Side-chain replacements in a minibinder against a Cohaesibacter protein

The target was a glycerophosphodiester phosphodiesterase family protein from Cohaesibacter.

Target sequence: MFHAAGSLRDKGIVEIQGHRGARGLLAENTLPSFAYALSIGVCILEIDIQMTRDGVLVVTHDFRLSSSLARDDKGAWVDDGPEVIDLTYDELRRYDVGGLRSGTDYAARYPDQAFLNGIVIPTLDEVMALCRTKPAHEAALNIEIKSDPTRAVHRERGGQVIDALIATLKQQGFEDRVIVQSFDWALIDDLRDKAPNIERAYLTVEESEVEGDELRGHATVFSGSPWLGRSDFDANGGSVAAMLAKEKASFWSAFYRDLTAEKVADAHRLGLGVNAWTVNDFADIEHMIDIGVDGIISDYPARVQRVLIDRGLRWK

Starting binder sequence: SIERQLFAFFIIFFNLGDEEMEKLLEYLEEEYKNTDDEDDKDFLEFLIFVLEHRIKVREKRKKKKE

Here is the predicted structure of the unmutated complex.
């Protein structure tokens, strides 16, 4: 399903990944958002998973139900919402996540997003069922496991989450239709040990001294970082690509502002594919294509398609 | 394009009441049978899938409240 570093680029093809579906147009991590992305010919859905208290893998990004995204079963916006890990799926599916709360900063970031009613947080099984429909039978998932290794509860549950994911992928016949990624590299280490045949991607944010960089101060790749699992930042001269090559990673999923043409070329020489996230503005999409990335993760996959068409390129 | 037009109607469909959703599902299934265009069939299949799922979610909520 997934291709060797740079091989699609040599054929004039860039991979497009629908970020939480198409968050710019429809509610993130929902079946409508996924169906839309698939309907316009996006072949990879980038989704976020967590596990409920009762062991169900669900598709949702935030650890806590957000006051910007979630309404209870009476239609009231959640304030001080529960954490996903503290709810059963029966409890979790009572919330409506189909629209953004007007007047919040989050809603202002996605002014074109439609407002729907009656939309629940889906299970991973339901997303895979969508991908088994005839028009989507060749679609793949880039699955981000949400975990914060600075929290003991996340570290303690990690093995259970990986076991549940592997079992689900095997039962559904999806082992060769997924990439699994995380910022919490200990989970990716565990996946490698338990199911080395499943493709792995490593999410990174590098240190930035650029004023105005939206992730400044949120680096995950640095000396002594809790995010790196068993990888040794210092032993690799601070090179992210070198670190990931030692892990025999399939992909580097890099924050787009951290990438340069040199870093992408180095990753390719080391056998890594490069996915850039989250690339929404046309100028940034153009730049990521120019520096040679293999895949673009976007809230606006149709914008990526438009840039590719204008350049005489294709997508997968 | 037809994809964008269908998804615009898709958005409207998700704000329907229960009876209206059932009638819409019947309509979309009939359109699926009657269209020869493969791209239109593909989009109808996506719409039907999401609508069927929404109907199931509402049915489960009604059972729990009873």
């Amino acid at each position: 399903m997934f291709h060797a570093a740079g091989s699609l680029r040599d054929k004039g093809i860039v991979e497009i990944q629908g970020h939480r579906g198409a968050r710019g147009l429809l509610a993130e991590n929902t079946l409508p958002s996924f169906a839309y992305a698939l309907s316009i010919g996006v072949c990879i859905l980038e989704i976020d998973i967590q596990m409920t208290r009762d062991g169900v893998l669900v598709v949702t990004h935030d650890f806590r139900l957000s006051s910007s995204l979630a309404r209870d079963d009476k239609g009231a916006w959640v304030d001080d919402g529960p954490e996903v890990i503290d709810l059963t799926y029966d409890e979790l599916r009572r919330y409506d996540v189909g629209g953004l709360r007007s007047g919040t900063d989050y809603a202002a970031r996605y002014p074109d997003q439609a407002f729907l009613n009656g939309i629940v947080i889906p299970t991973l099984d339901e997303v895979m069922a969508l991908c088994r429909t005839k028009p989507a039978h060749e679609a793949a998932l880039n699955i981000e496991i949400k975990s914060d290794p600075t929290r003991a509860v996340h570290r303690e549950r990690g093995g259970q989450v990986i076991d549940a994911l592997i079992a689900t992928l095997k039962q559904q016949g999806f082992e060769d239709r997924v990439i699994v990624q995380s910022f919490d590299w200990a989970l990716i280490d565990d996946l490698r040990d338990k199911a080395p045949n499943i493709e792995r991607a490593y999410l990174t944010v590098e240190e930035s001294e650029v004023e105005g960089d939206e992730l400044r101060g949120h680096a995950t790749v640095f000396s002594g970082s809790p995010w790196l699992g068993r990888s040794d930042f210092d032993a690799n001269g601070g090179s992210v690509a070198a670190m990931l090559a030692k892990e025999k990673a399939s992909f580097w999923s890099a924050f787009y502002r951290d990438l340069t043409a040199e870093k992408v070329a180095d990753a390719h020489r080391l056998g890594l594919g490069v996915n850039a996230w989250t690339v929404n503005d046309f100028a940034d999409i153009e730049h990521m294509i120019d520096i040679g990335v293999d895949g673009i993760i976007s809230d606006y996959p149709a914008r990526v398609q438009r840039v590719l068409i204008d350049r005489g390129l294709r997508w997968k | 394009s037809i994809e964008r037009q269908l998804f615009a109607f898709f958005i409207i469909f998700f704000n329907l009441g229960d009876e209206e959703m059932e009638k819409l599902l019947e309509y979309l299934e009939e359109e699926y049978k009657n269209t020869d265009d493969e791209d239109d069939k593909d989009f109808l299949e996506f719409l039907i899938f999401v609508l069927e799922h929404r109907i199931k979610v509402r049915e489960k909520r009604k059972k729990k409240k009873e």

All structures and binding outcomes were predicted from modelled interfaces, not measured.

The first variant carried V50->R in binder helix 3, where valine had rested against target L31 and P32. For binding, the replacement was predicted to be detrimental, and the starting design remained the baseline. The variant could not be placed reliably on the target. A long, charged side chain probably suited this nonpolar patch poorly.

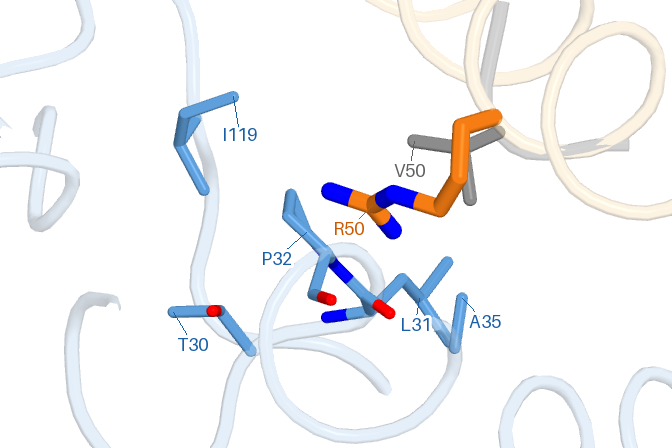
V50->R overlaid on the earlier pose, with the old side chain gray, the new one orange and target residues, including L31 and P32, blue. Here and below, any dashes link polar atoms that lie close in one sampled model; a bond that most other predictions lack is treated as absent in the text.

In helix 1, F14->V replaced a ring that lay against target L116 and I119. Put simply, the binder was expected to hold less tightly, and F14 was retained. No dependable pose emerged, but valine may have been too short to reach these hydrophobic residues.

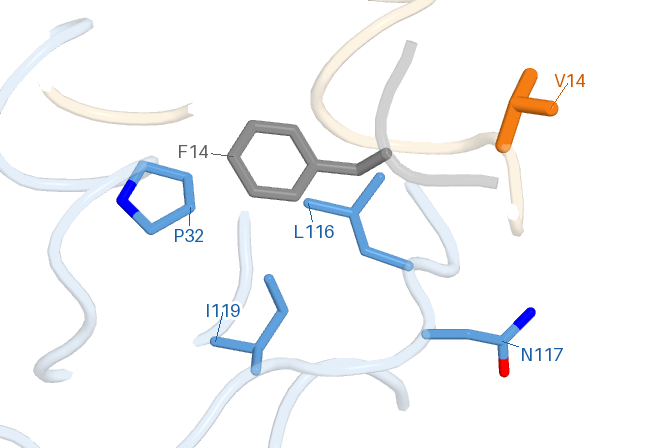
F14->V overlaid on the earlier pose, near target P32, L116 and I119.

L6->K altered a helix 1 leucine that had no consistent contact with the target. The variant's affinity was estimated to be far higher than that of the baseline, which it replaced. K6 lay against target Y36 and S39 and hydrogen-bonded to the S39 backbone. Binder E3 also gained a backbone hydrogen bond with target Y36, while binder F7 and F10 reached target A114 and L26, respectively. Lysine combines a nonpolar stem with a hydrogen-bond donor that leucine lacks, which plausibly anchored this end of the helix.

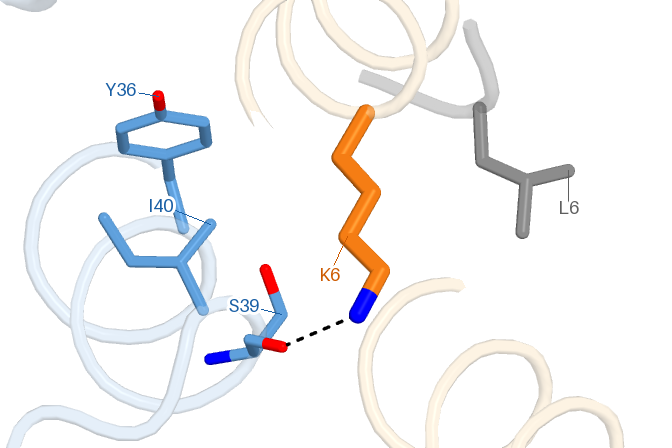
L6->K beside target Y36, S39 and I40.

F10->L removed a binder ring that spanned target L26, P32, A35 and Y36. Modelling suggested that this hindered recognition, and the baseline was unchanged. L10 made no lasting contact, and the binder shifted, bringing its I12 onto target L26, P32 and A35 and breaking the hydrogen bonds of its E3 and K6. In this sequence, the ring apparently helped hold helix 1 in place.

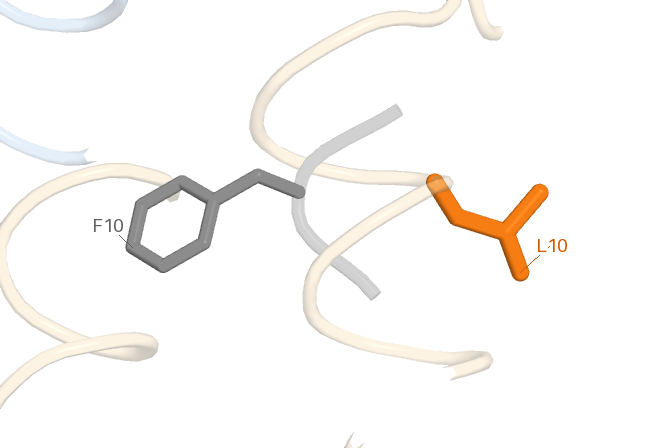
F10->L with the old binder overlaid on the new pose and no target residue near enough to draw.

The next variant combined F10->V, at the same site, with F49->L, where the ring had touched target L31, A129, L130 and T133. Modelled with the target, it seemed a far weaker binder and was discarded. No reliable arrangement was found. Removing hydrophobic bulk from both helices was a likely cause, although the effects of the two replacements could not be separated.

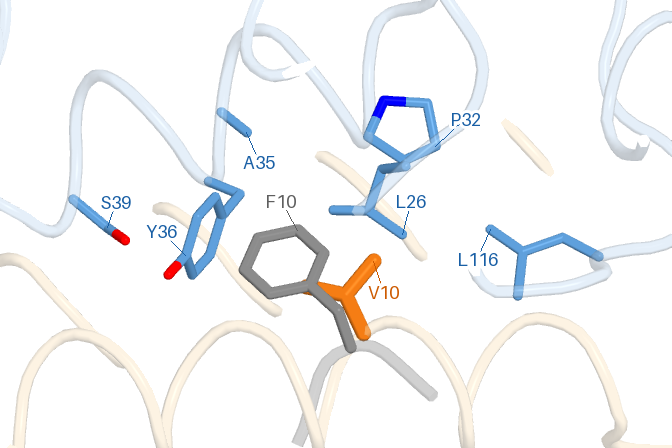
F10->V overlaid on the earlier pose, among target L26, P32, A35 and Y36.

R61->P replaced a helix 3 arginine that hydrogen-bonded to the backbone of target R93 and R94. As far as predicted binding went, the replacement was neutral, and it was not kept. P61 only grazed target R93, but binder V57 gained a backbone hydrogen bond with that residue, and the positive charge of binder K60 was no longer close to it. These changes may have offset the lost bonds, and proline may disturb a helix less near its end.

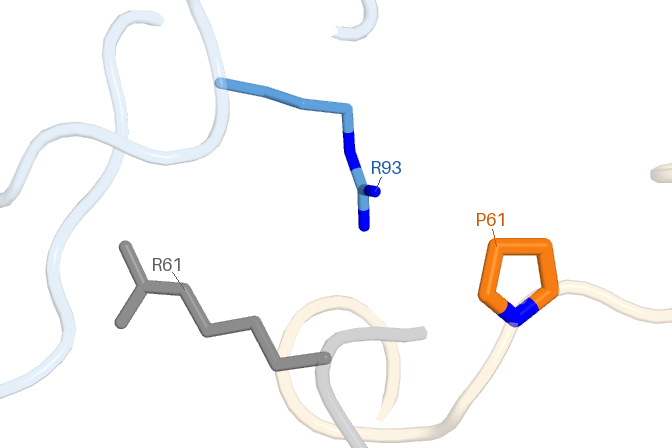
R61->P near target R93, with the old binder overlaid on the new pose.

F14->H changed the binder ring that, in this baseline, leaned on target L116. In short, the binder was predicted to stick far less tightly, so phenylalanine stayed. H14 still met L116, but binder F10 lost target L26 and P32, and binder E3 lost its hydrogen bond with target Y36. Together with the valine result, this suggested that position 14 needed both size and hydrophobicity to seat helix 1.

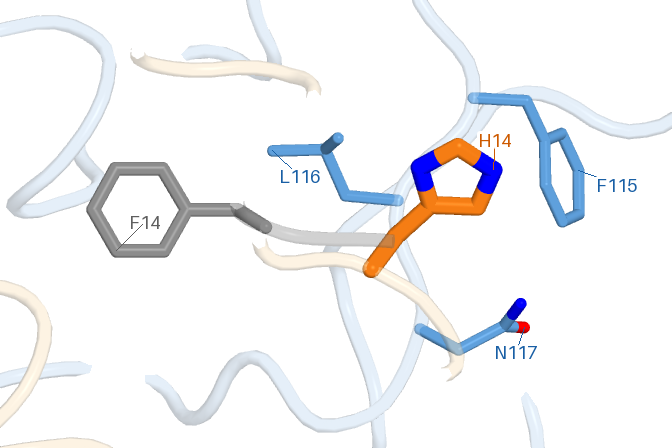
F14->H beside target F115, L116 and N117.

F10->Y, F43->T, K60->R and R61->M were introduced together. Binder F10 had covered the patch around target P32, F43 had touched target S39, K60 had lain against the like-charged target R93, and R61 had bonded to the target backbone at R93 and R94. Estimated affinity fell far below that of the baseline, and none was retained. Without a trustworthy pose, no single replacement could be blamed. A hydroxyl in a largely nonpolar site and the removal of hydrogen-bond donors at position 61 were possible contributors.

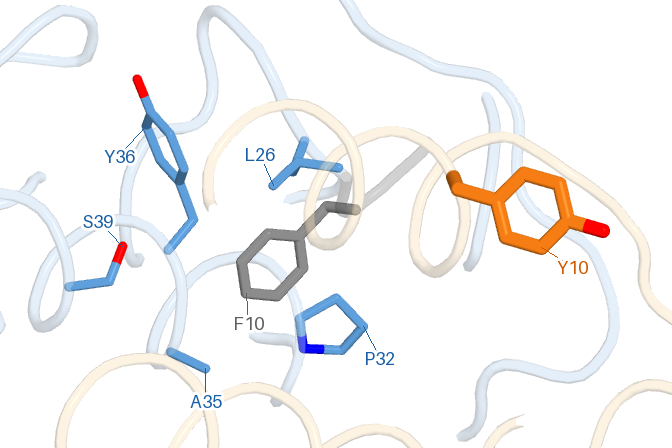
F10->Y overlaid on the earlier pose, among target L26, P32, A35 and Y36.

R54->Q shortened a helix 3 side chain that bonded to the backbone of target N117 and touched target I119. The model indicated enhanced recognition, and this variant became the baseline. Q54 bonded instead to the backbone of target G118. Binder R61 gained contact with G118 and a bond to the target Y95 backbone, although binder V50 lost target P32. The shorter, neutral amide may have let the helix settle better against this loop.

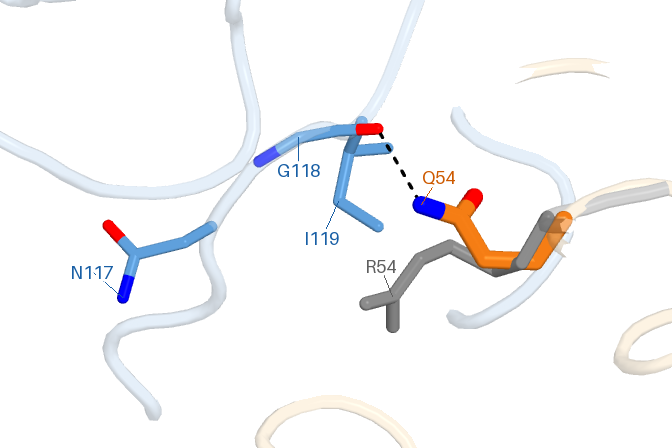
R54->Q beside target N117, G118 and I119.

F7->H and F43->E replaced two binder rings, the first touching target L25, L26, Y36 and A114 and the second target S39. In the modelled complex, the variant seemed to bind about as well as the baseline and was not adopted. H7 kept target L25 and L26 and bonded to the L25 backbone, whereas E43 merely brushed target P135. Elsewhere, binder K6 gained target I40 but lost its bond to S39, and binder F10 exchanged target L26 and P32 for S39. Gains and losses perhaps cancelled out.

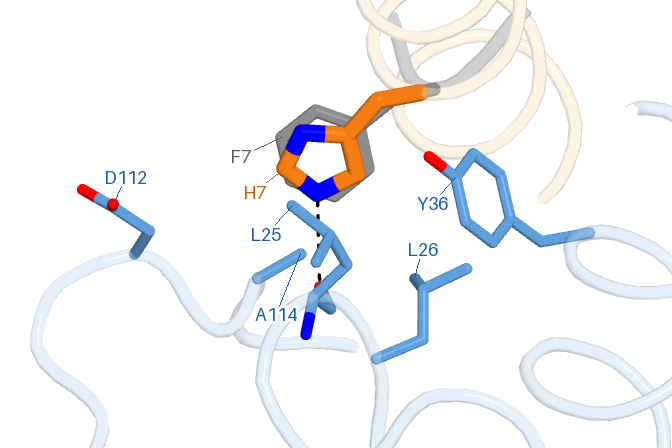
F7->H near target L25, L26, Y36 and A114.

F46->Y was paired with K64->E. Binder F46 had nestled among target L38, S39, L130, P135 and A136, while K64 had sat near the similarly positive target R94. For target binding, the pair was computed to be beneficial, and both entered the baseline. Y46 preserved the ring's contacts and added a hydrogen bond to the target P135 backbone, and E64 formed salt bridges with target R93 and R94. The added hydroxyl, the switch from repulsion to attraction, or both could have accounted for the gain.

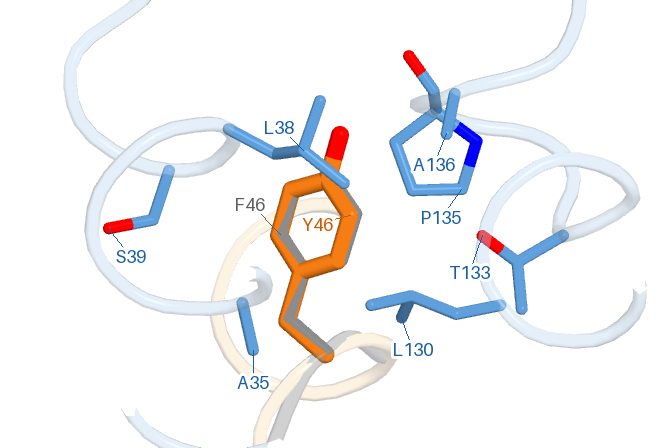
F46->Y among target L38, S39, L130, P135 and A136.

F10->L was then tested on this baseline, where the ring again covered target L26, P32, A35 and Y36. Simply stated, the predicted grip loosened, and the variant was set aside. L10 reached only Y36, and binder E3 lost its backbone hydrogen bond with that residue. The smaller side chain probably left part of the patch uncovered without compensation.

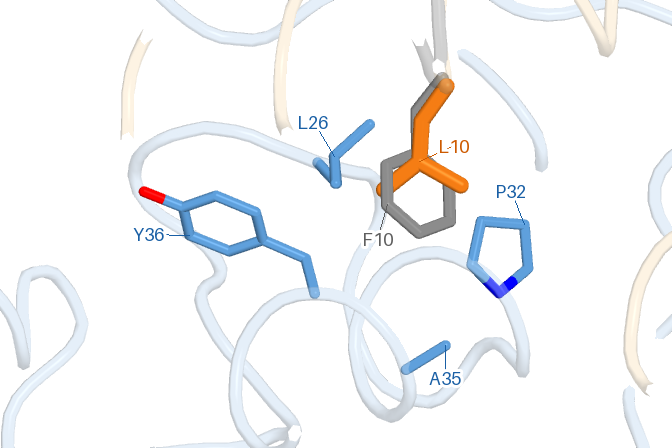
F10->L with target L26, P32, A35 and Y36.

F43->M and F49->W changed helix 3 rings that had contacted target S39 and the target patch of A129, L130 and T133, respectively. Affinity was estimated to be lower than that of the baseline, and neither was kept. M43 scarcely reached S39, while W49 held its patch and added target L31. In helix 1, however, E3 lost its bond and K6 its packing with target Y36, and F10 lost target L26. The bulkier indole or the loss of the ring at position 43 may have unsettled the neighbouring helix.

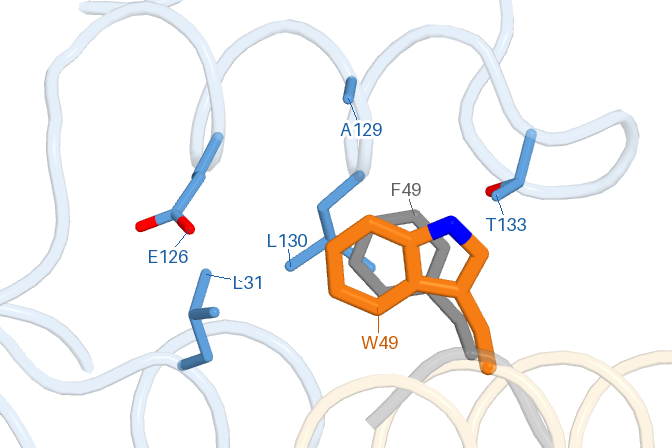
F49->W among target L31, E126, A129, L130 and T133.

Another variant combined F7->K, F10->L, I11->V and L25->F. Binder F7 had touched target L25, L26, Y36 and A114, F10 had spanned target L26, P32, A35 and Y36, and I11 had met target A114. The binder's own L25, in helix 2, had no stable target contact. Modelling pointed to enhanced recognition, and all four replacements were carried forward. K7 lay along target L25 and Y36 and bonded to the target D112 backbone, V11 reached target A114 and L116, and binder V50 gained target A35. L10 again touched only target Y36, binder E3 again lost its bond there, and F25 made no regular contact. Because F10->L alone had lowered predicted binding, the other replacements presumably compensated, though none was tested in isolation.

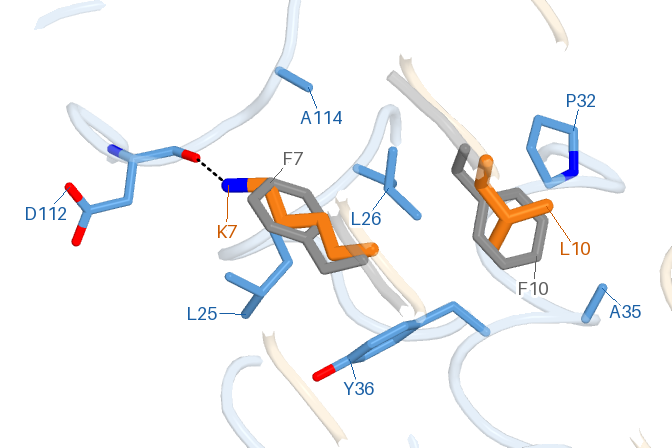
F7->K and F10->L near target L25, L26, P32, Y36 and D112.

This variant was the best overall and was predicted to bind far better than the starting design, with a confidently modelled interface. It carried L6->K, F7->K, F10->L, I11->V, L25->F, F46->Y, R54->Q and K64->E.

Final binder sequence: SIERQKKAFLVIFFNLGDEEMEKLFEYLEEEYKNTDDEDDKDFLEYLIFVLEHQIKVREKRKKEKE

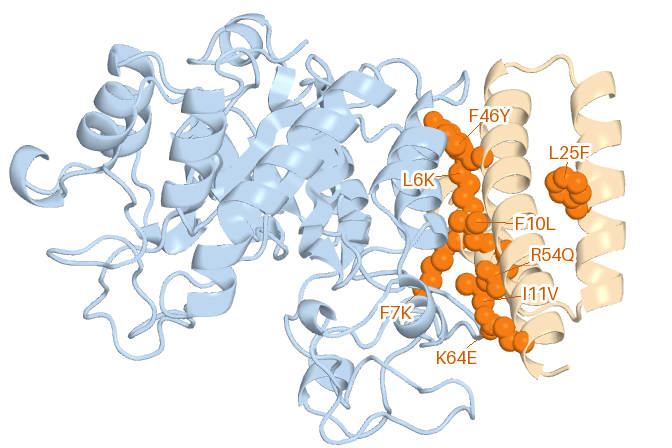
The final complex, with the target pale blue, the binder pale orange and side chains that differ from the start as orange spheres.

Overall, the predictions favored a hydrophobic face on binder helices 1 and 3, bordered by hydrogen bonds to the target backbone. Single replacements supported lysine at position 6 beside target Y36 and S39, phenylalanine at 14 against target L116, a small nonpolar residue at 50 near target L31, and glutamine at 54 beside target G118. Grouped replacements gave less direct support for lysine at 7, valine at 11, tyrosine at 46 by target P135, phenylalanine at 49 on target L130, and glutamate at 64 facing target R93 and R94. Binder H53 bonded to target E126 but was never varied, while position 61 tolerated proline.

The predictions disfavored arginine at binder position 50, a smaller or more polar residue at 14, and shrinking position 10 without accompanying changes. Variants that made position 49 smaller or larger also fared worse, although each carried a second replacement.